Redesigning an antibody against Dictyostelium Vps25

The target was vacuolar protein-sorting-associated protein 25 (Vps25) from Dictyostelium discoideum.

Target sequence: MSNQVFQFPPYYHKEPFFTIQPILNTRKKQFQMWQDLILQYCRYYKIYELDINESIKSNSVLFNNEKINRKLSREALKSIIDDIIENGFAEWVDKEKEKEKEKDKDNNNNNRVLIMWRKPDEWASLIYKWVADCGLLNTVLTVWEIQNGDDSKKQEFHQLNTTILMKSLKVLEKQSKCQTFSQDENVGVKFFSI

Starting antibody Fv, numbered sequentially along each chain: VH: QVQLQESGPGLVKPSETLSLTCTVSGGSISWYYWTWIRQPPGKGLEWIGYIYYSGDTDYNPSLKSRATISVDTSKNQFSLKLSSVTAADTAVYYCARDEYYKNPHGWYDAFDIWGQGTLVTVSS VL: AIQMTQSPSSLSASVGDRVTITCRASQGIRNYLGWYQQKPGKAPKLLIYAASSLQSGVPSRFAGRGSGTDFTLTISSLQPEDFATYYCLQDYNYPWTFGQGTKVEIK

Here is the predicted structure of the unmutated complex.
């Protein structure tokens, strides 16, 4: 894994891919391709958050193809991200519509994006199955043990972003499959048989 | 040299479901849009719909209530099911790869690779 | 849906003739138009994309022109292998739609 690089799809090397297409049906196809590329790239490198400003400033290879001298504009990237959010595969991290200060932090607050190549309900199912398979139902685990413990090292949710993990546990709580609680400086979780 | 080959029953009874599979060989199904097109005998071509390899679909409104396109990436295949068929569904069915082309004016789609086609006859 | 109307529906011509086929869209489609050739018993073959761009491997006697609603395919000197049915296809908006075809027959 660490010695390999992500293999970009053929369409990443075609210049019109980097310009928002004016025809609606072509643009829907383009946005589906960008969503798929972004999710697959982030899954490959275990990237749970994108910083839009930093991605543009650093000429991230995801959005800037130097071989063909094409990159997404900021406006294009924001439009693509908004579509991914609408489809439920991303959300703004800093969603504070704070204080109505028109020219300041609203742009900064809509800059970091949580990327969910698996949705919280899919992560929830993986975690619950692992807990059941390991014989840990009706015991207490910490969130840290699920995320970072030795027993989870081979699971895809190992080192999962904390926000996504908590969203996933909330899905299980709504299903009466677990309950979270404070435990000193950590969050504890008890998983239930159903 | 990517090649496409349609397969499925050549005869289907009215009111039943037509089921066809397109097998992709010499290349990968991944990262492409894949399309079904049909041609009634002696008539023109009709676009049925597409699937993106990850599952996104769209259909000709005339067939949307009856048509389902699916993909199995592990088998490098995509499929068409058309329910409640009548004699009007008798046609040669083609699968095709949707490749996009560039020129100075932007993105253009075309079907660069086609299967050889399979005749499906709807008859009692 | 965008309707594509081809004319003529058929034509007869001799080897060496210059042949022109027209395709008209029911609304503006800019240059989002392709041309396909189909011989009996065979799948269609792409000739032209983006109204005027020649597909790799297609002879230069084929030329596409037009934009908006009116398009032409011209074969500058008809060859024996060019007797076929020709279809235009708009890729401007879904559903994608073909013209009804133009059959080119030997005279």
């Amino acid at each position: 894994m660490s010695n390999q690089v992500f293999q970009f799809p053929p369409y990443y090397h075609k210049e019109p891919f980097f310009t928002i297409q004016p025809i609606l049906n072509t643009r829907k196809k383009q946005f589906q391709m960008w969503q798929d590329l972004i999710l697959q790239y982030c899954r490959y490198y275990k990237i749970y958050e994108l910083d839009i400003n930093e991605s543009i400033k650093s000429n991230s290879v995801l959005f800037n193809n130097e071989k063909i001298n094409r990159k997404l504009s900021r406006e294009a990237l924001k439009s693509i991200i908004d579509d991914i959010i609408e489809n439920g595969f991303a959300e703004w991290v800093d969603k504070e519509k704070e204080k109505e200060k028109e020219k300041d932090k609203d742009n900064n607050n809509n800059n970091r994006v949580l990327i969910m190549w698996r949705k919280p309900d899919e992560w929830a199912s993986l975690i619950y199955k692992w807990v059941a398979d390991c014989g840990l139902l009706n015991t207490v685990l910490t969130v840290w043990e699920i995320q970072n413990g030795d027993d989870s090292k081979k699971q895809e949710f190992h080192q999962l972003n904390t926000t996504i993990l908590m969203k996933s546990l909330k899905v299980l709580e709504k299903q009466s499959k677990c309950q979270t609680f404070s435990q000193d400086e950590n969050v504890g979780v008890k998983f239930f048989s159903i | 040299q990517v090649q496409l080959q349609e397969s499925g029953p050549g005869l289907v009874k009215p009111s039943e479901t037509l089921s066809l599979t397109c097998t992709v060989s010499g290349g990968s199904i991944s990262w492409y849009y894949w399309t079904w097109i049909r041609q009634p005998p002696g008539k023109g071509l009709e676009w049925i719909g597409y699937i993106y390899y990850s599952g996104d679909t769209d259909y000709n409104p005339s067939l949307k209530s009856r048509a389902t396109i699916s993909v199995d990436t592990s088998k490098n295949q995509f499929s068409l099911k058309l329910s409640s068929v009548t004699a009007a569904d008798t046609a040669v069915y083609y699968c095709a790869r949707d490749e996009y082309y560039k020129n100075p004016h932007g993105w253009y789609d075309a079907f660069d690779i086609w299967g050889q086609g399979t005749l499906v006859t709807v008859s009692s | 849906a965008i309707q594509m109307t081809q004319s003529p529906s058929s034509l007869s011509a001799s080897v060496g003739d210059r042949v022109t086929i027209t395709c008209r869209a029911s609304q503006g489609i800019r240059n989002y138009l392709g041309w396909y050739q189909q011989k009996p018993g065979k799948a269609p073959k792409l000739l032209i994309y983006a109204a005027s761009s020649l597909q790799s491997g297609v002879p230069s006697r084929f030329a596409g022109r037009g934009s908006g609603t009116d398009f032409t395919l011209t074969i500058s000197s008809l060859q024996p292998e060019d007797f076929a049915t020709y279809y235009c296809l708009q890729d401007y908006n879904y559903p994608w739609t073909f013209g009804q075809g133009t059959k080119v027959e030997i005279k």

All structures and binding effects described here were computed, not measured.

The first trial, VH p.Asp56Glu + VH p.Lys102Arg + VH p.Tyr108Asp + VL p.Gly34Ala + VL p.Leu89Gln, was predicted to strengthen binding and became the current lead. VH Glu56 rested against target Gln32 as the aspartate had, and VH Arg102 kept the lysine's salt bridge to target Glu15 and its contact with Pro16. The other three positions had no stable target contact before or after. Elsewhere, VH Tyr32 reached target Pro10 and VH Trp107 gained a backbone hydrogen bond with target Gln21, while VH Tyr100 and VL Tyr94 lost contacts. No single change clearly explained the gain.

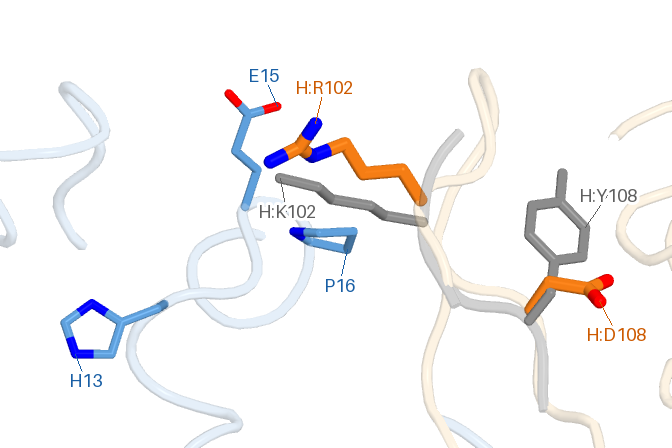
VH p.Lys102Arg and VH p.Tyr108Asp, with old side chains in gray, new ones in orange, and target His13, Glu15 and Pro16 in blue. These views use one predicted model apiece and draw its polar contacts as dashes; the text goes by what most predictions agree on, which may be fewer bonds.

Next, VH p.Ser54Arg left predicted binding about the same and was not kept. The serine had only grazed target Gln32, whereas the longer, positive arginine formed a salt bridge with target Asp36. However, the bridges from VH Asp58 to target Lys28 and from VH Glu99 to target Lys14 disappeared, which may have cancelled the benefit.

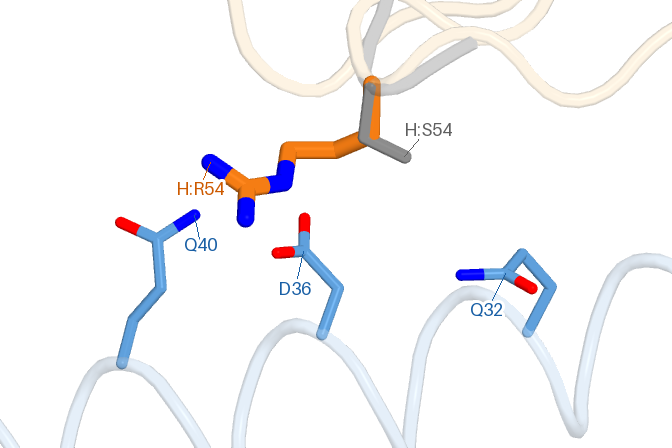
VH p.Ser54Arg with target Gln32, Asp36 and Gln40.

The combination VH p.Glu99Trp + VH p.Tyr100Ile + VH p.Arg102Lys made no real difference to predicted binding, so the current lead stood. VH Trp99 traded a salt bridge with target Lys14 for packing against Lys14 and Pro10. VH Ile100 still touched target Met33 but lacked the tyrosine's backbone hydrogen bond to Lys14, and VH Lys102 did not pair with target Glu15. New packing may have made up for the lost polar contacts.

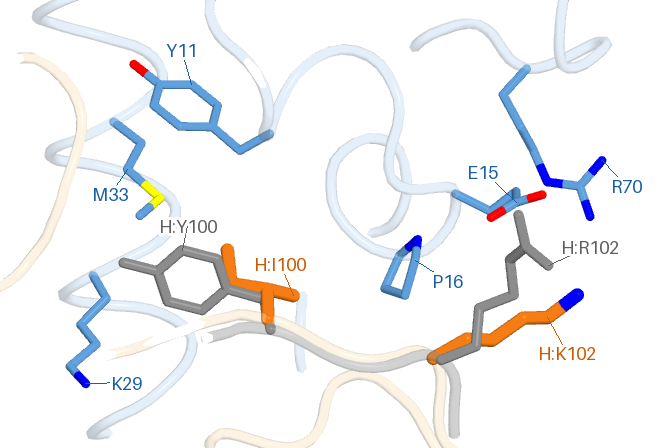
VH p.Arg102Lys and VH p.Tyr100Ile with target Tyr11, Glu15, Pro16, Lys29, Met33 and Arg70.

With VH p.Asp98Glu + VH p.Arg102Lys, modelled binding was essentially unchanged, and the pair was set aside. Both changes preserved charge, and both salt bridges survived, from VH position 98 to target Lys29 and from VH position 102 to target Glu15. These pairings seemed to tolerate a different side-chain length.

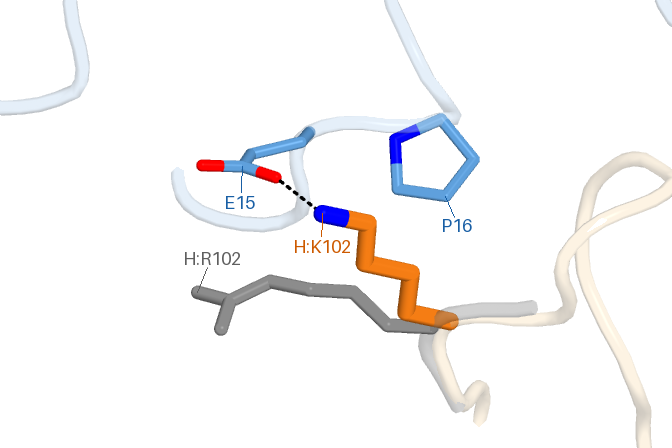
VH p.Arg102Lys with target Glu15 and Pro16.

VH p.Arg102Tyr was predicted neither to strengthen nor to weaken binding and was not adopted. Tyrosine gave up the salt bridge to target Glu15 but stayed against Pro16. Aromatic rings sit well on proline, so this packing may have compensated, or the bridge may have been worth little.

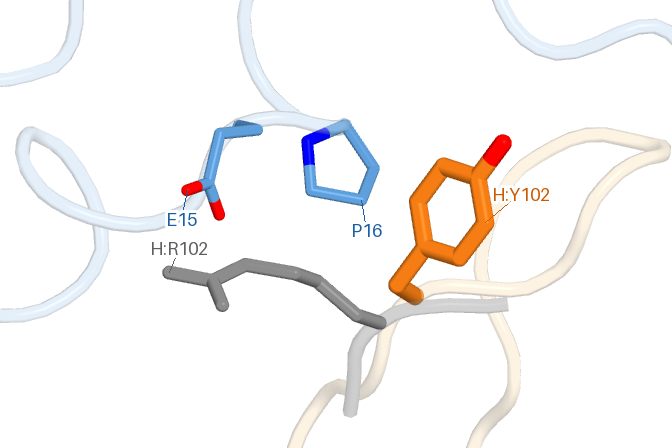
VH p.Arg102Tyr with target Glu15 and Pro16.

The sixth trial, VH p.Ser54Lys + VH p.Asp98Glu + VL p.Ala34Gly + VL p.Trp96Tyr, was predicted to strengthen binding slightly and became the current lead. VH Lys54 lay against target Asp36, which the serine had not reached, and VH Glu98 kept the bridge to target Lys29. Where VL Trp96 had only brushed target Asn25 and Lys29, the tyrosine made a hydrogen bond to Asn25. VL position 34 returned to glycine, still without a stable contact. Either new interaction might have helped, but the trial did not separate them.

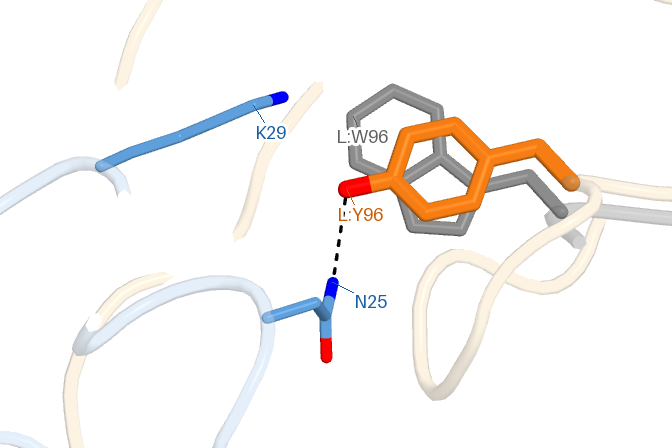
VL p.Trp96Tyr with target Asn25 and Lys29.

Then came VH p.Arg102Glu + VH p.Trp107Tyr + VL p.Arg30Phe, which was predicted to weaken binding greatly and was discarded. VH Trp107 had spanned target Pro16, Phe17, Gln21, Thr26, Gln30 and Met33, and the smaller tyrosine no longer reached Phe17 or Gln30. VH Glu102 put a negative charge beside target Glu15, where there had been a salt bridge. VL Phe30 lost the arginine's faint contact with target Pro22 and Ile23. Reduced packing and charge repulsion were both plausible causes, in unknown proportions.

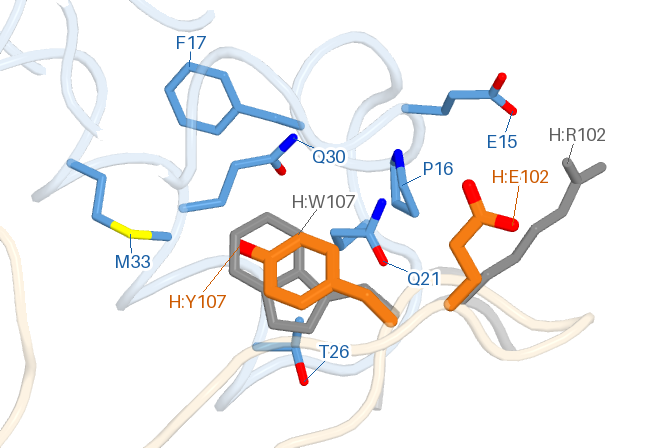
VH p.Trp107Tyr and VH p.Arg102Glu with target Glu15, Pro16, Phe17, Gln21, Thr26, Gln30 and Met33.

Tried alone, VH p.Tyr100Ile had little effect on predicted binding, and the current lead stayed. Isoleucine kept the contact with target Met33 and replaced a backbone hydrogen bond to target Lys14 with packing on that residue. A branched hydrophobic side chain apparently served about as well as a ring.

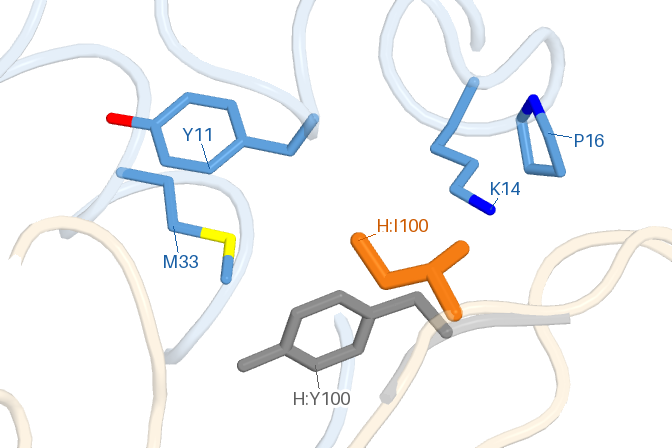
VH p.Tyr100Ile with target Tyr11, Lys14, Pro16 and Met33.

The set VH p.Asp58Glu + VH p.Tyr100Ile + VH p.Asp108Ser + VL p.Gln89Leu was predicted to strengthen binding slightly, and all four changes entered the current lead. VH Asp58 had lacked a stable contact in the preceding lead, while glutamate, one carbon longer, formed a salt bridge with target Lys28. VH Ile100 again lay against target Lys14 and Met33, and neither VH Ser108 nor the restored VL Leu89 engaged the target. VH Trp107 also gained contact with target Lys29. The extra reach at VH position 58 was a reasonable explanation, though it was not tested alone.

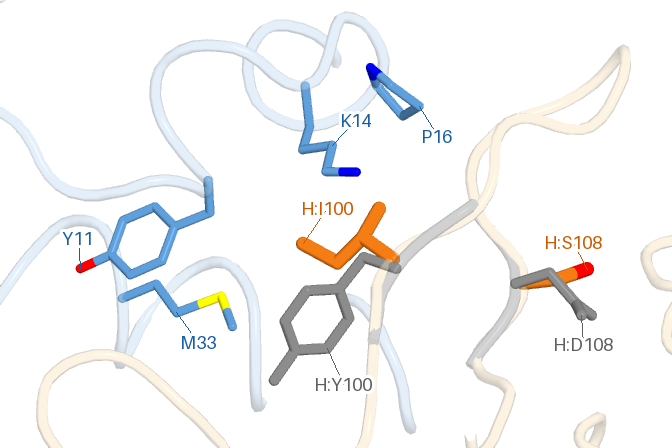
VH p.Tyr100Ile and VH p.Asp108Ser with target Tyr11, Lys14, Pro16 and Met33.

For VH p.Tyr33His + VH p.Tyr52Val, the prediction was much weaker binding, and the pair was dropped. VH His33 retained the tyrosine's contacts with target Lys29 and Met33. VH Tyr52, however, had hydrogen-bonded to target Tyr11 and Asp36 while lying across Gln32, Met33 and Asp36. Valine, short and without a hydroxyl, scarcely reached Asp36. Neighboring VH Tyr53 also lost its hold on target Asp36, and VH Glu58 lost its salt bridge. The contacts pointed to the valine, although the histidine could have contributed.

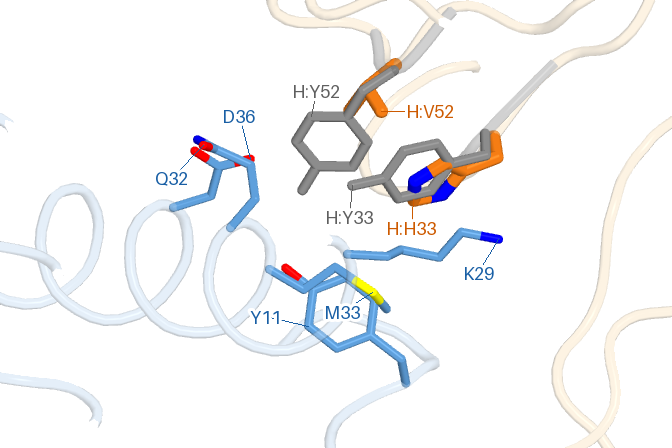
VH p.Tyr33His and VH p.Tyr52Val with target Tyr11, Lys29, Gln32, Met33 and Asp36.

VH p.Arg102Lys + VH p.His105Tyr + VL p.Tyr96Trp left computed binding level with the current lead and was not kept. VH Lys102 maintained the contacts with target Glu15 and Pro16. VH position 105 only skimmed target Pro22 with either ring, and VL position 96 remained marginal near target Lys29, so the aromatic swaps probably had little to act on.

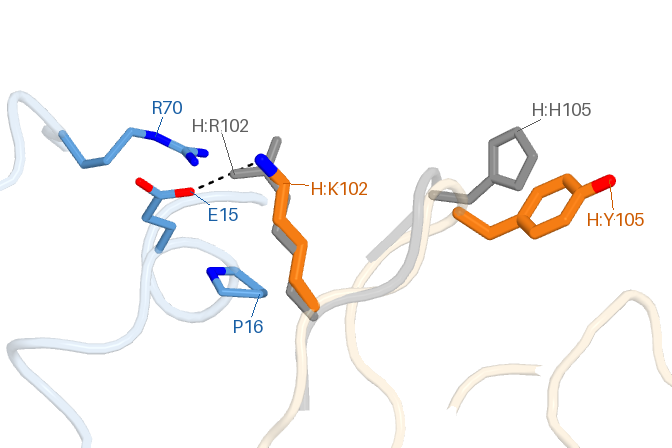
VH p.Arg102Lys and VH p.His105Tyr with target Glu15, Pro16 and Arg70.

After VH p.Glu99Trp + VH p.Arg102Lys + VL p.Tyr96Trp, predicted binding was again similar, and the current lead remained. VH Trp99 exchanged the salt bridge to target Lys14 for packing on Pro10, Tyr11 and Lys14, while the other two positions behaved much as before. The bridge from VH Glu58 to target Lys28 vanished too, suggesting that it was dispensable or that the added packing offset its loss.

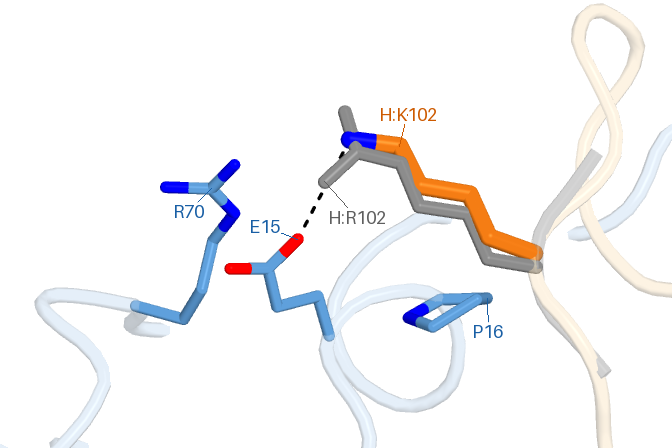
VH p.Arg102Lys with target Glu15, Pro16 and Arg70.

The trial of VH p.Arg102Lys + VH p.Ala110Tyr + VH p.Ile113Tyr produced no clear shift in predicted binding and was not carried forward. VH Lys102 preserved the bridge to target Glu15. Like the residues they replaced, neither new tyrosine made lasting contact with the target, which probably explained why their bulk added nothing.

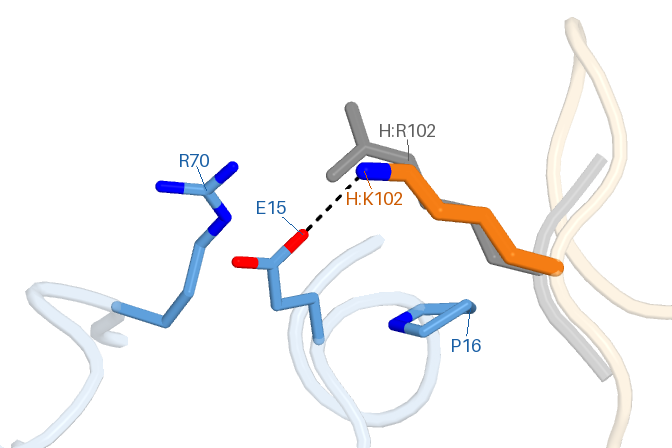
VH p.Arg102Lys shown with Glu15, Pro16 and Arg70 of the target.

VH p.Arg102Lys + VL p.Asp91His + VL p.Tyr96Trp was predicted to leave binding much as it was and did not replace the current lead. VH Lys102 again paired with target Glu15, VL His91 gained only a glancing contact with target Ile23, and VL Trp96 stayed peripheral. VH Glu56 gained a hydrogen bond to target Gln32 as VH Asp109 lost its bridge to target Lys29, possibly an even trade.

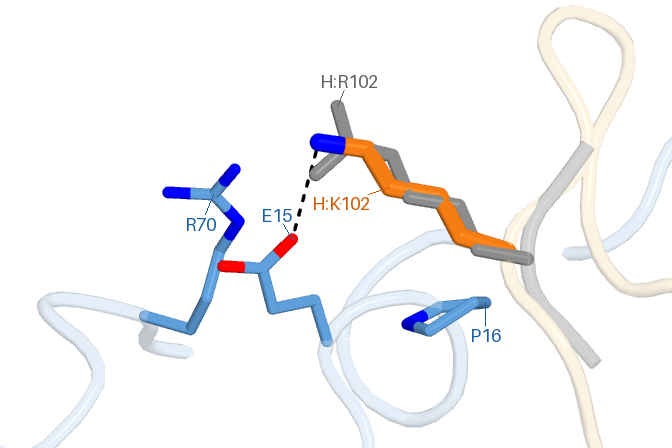
Target Glu15, Pro16 and Arg70 drawn with VH p.Arg102Lys.

The best design overall came from the ninth trial and was predicted to bind far more strongly than the starting antibody, with a confidently modelled interface. Its net changes were VH p.Ser54Lys + VH p.Asp56Glu + VH p.Asp58Glu + VH p.Asp98Glu + VH p.Tyr100Ile + VH p.Lys102Arg + VH p.Tyr108Ser + VL p.Trp96Tyr.

Final sequence: VH: QVQLQESGPGLVKPSETLSLTCTVSGGSISWYYWTWIRQPPGKGLEWIGYIYYKGETEYNPSLKSRATISVDTSKNQFSLKLSSVTAADTAVYYCAREEIYRNPHGWSDAFDIWGQGTLVTVSS VL: AIQMTQSPSSLSASVGDRVTITCRASQGIRNYLGWYQQKPGKAPKLLIYAASSLQSGVPSRFAGRGSGTDFTLTISSLQPEDFATYYCLQDYNYPYTFGQGTKVEIK

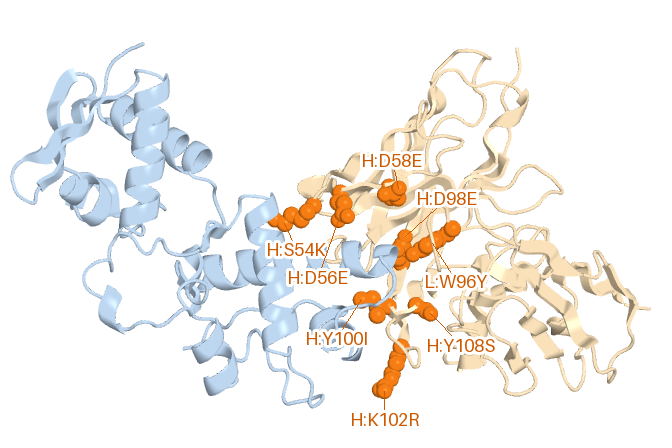
The final complex, with the target in pale blue, the antibody in pale orange, and side chains that differ from the start as orange spheres.

For this target, the predictions favored an interface built on large VH aromatics. VH Trp107 covered the target patch around Pro16, Phe17 and Met33, and VH Trp31 covered target Pro9 to Tyr11 along with Asp36, Leu37 and Gln40. VH Tyr52 and Tyr53 supplied both rings and hydrogen bonds around target Asp36. VL Tyr32 and Tyr92 added packing on target Ile23, as VL Tyr94 did on target Asn25.

Around that core, the favored design set acids against the target's lysines: VH Glu56 and Glu58 against Lys28, VH Glu98 and Asp109 against Lys29, and VH Glu99 against Lys14. There was room for variation, since VH position 99 tolerated tryptophan in combination with other changes, position 100 took tyrosine or isoleucine, and position 102 took arginine, lysine or tyrosine. The predictions argued against shrinking VH Tyr52 or Trp107 and against placing an acid beside target Glu15, although each was tested only alongside other changes. Adding rings where the antibody hardly met the target brought no predicted gain.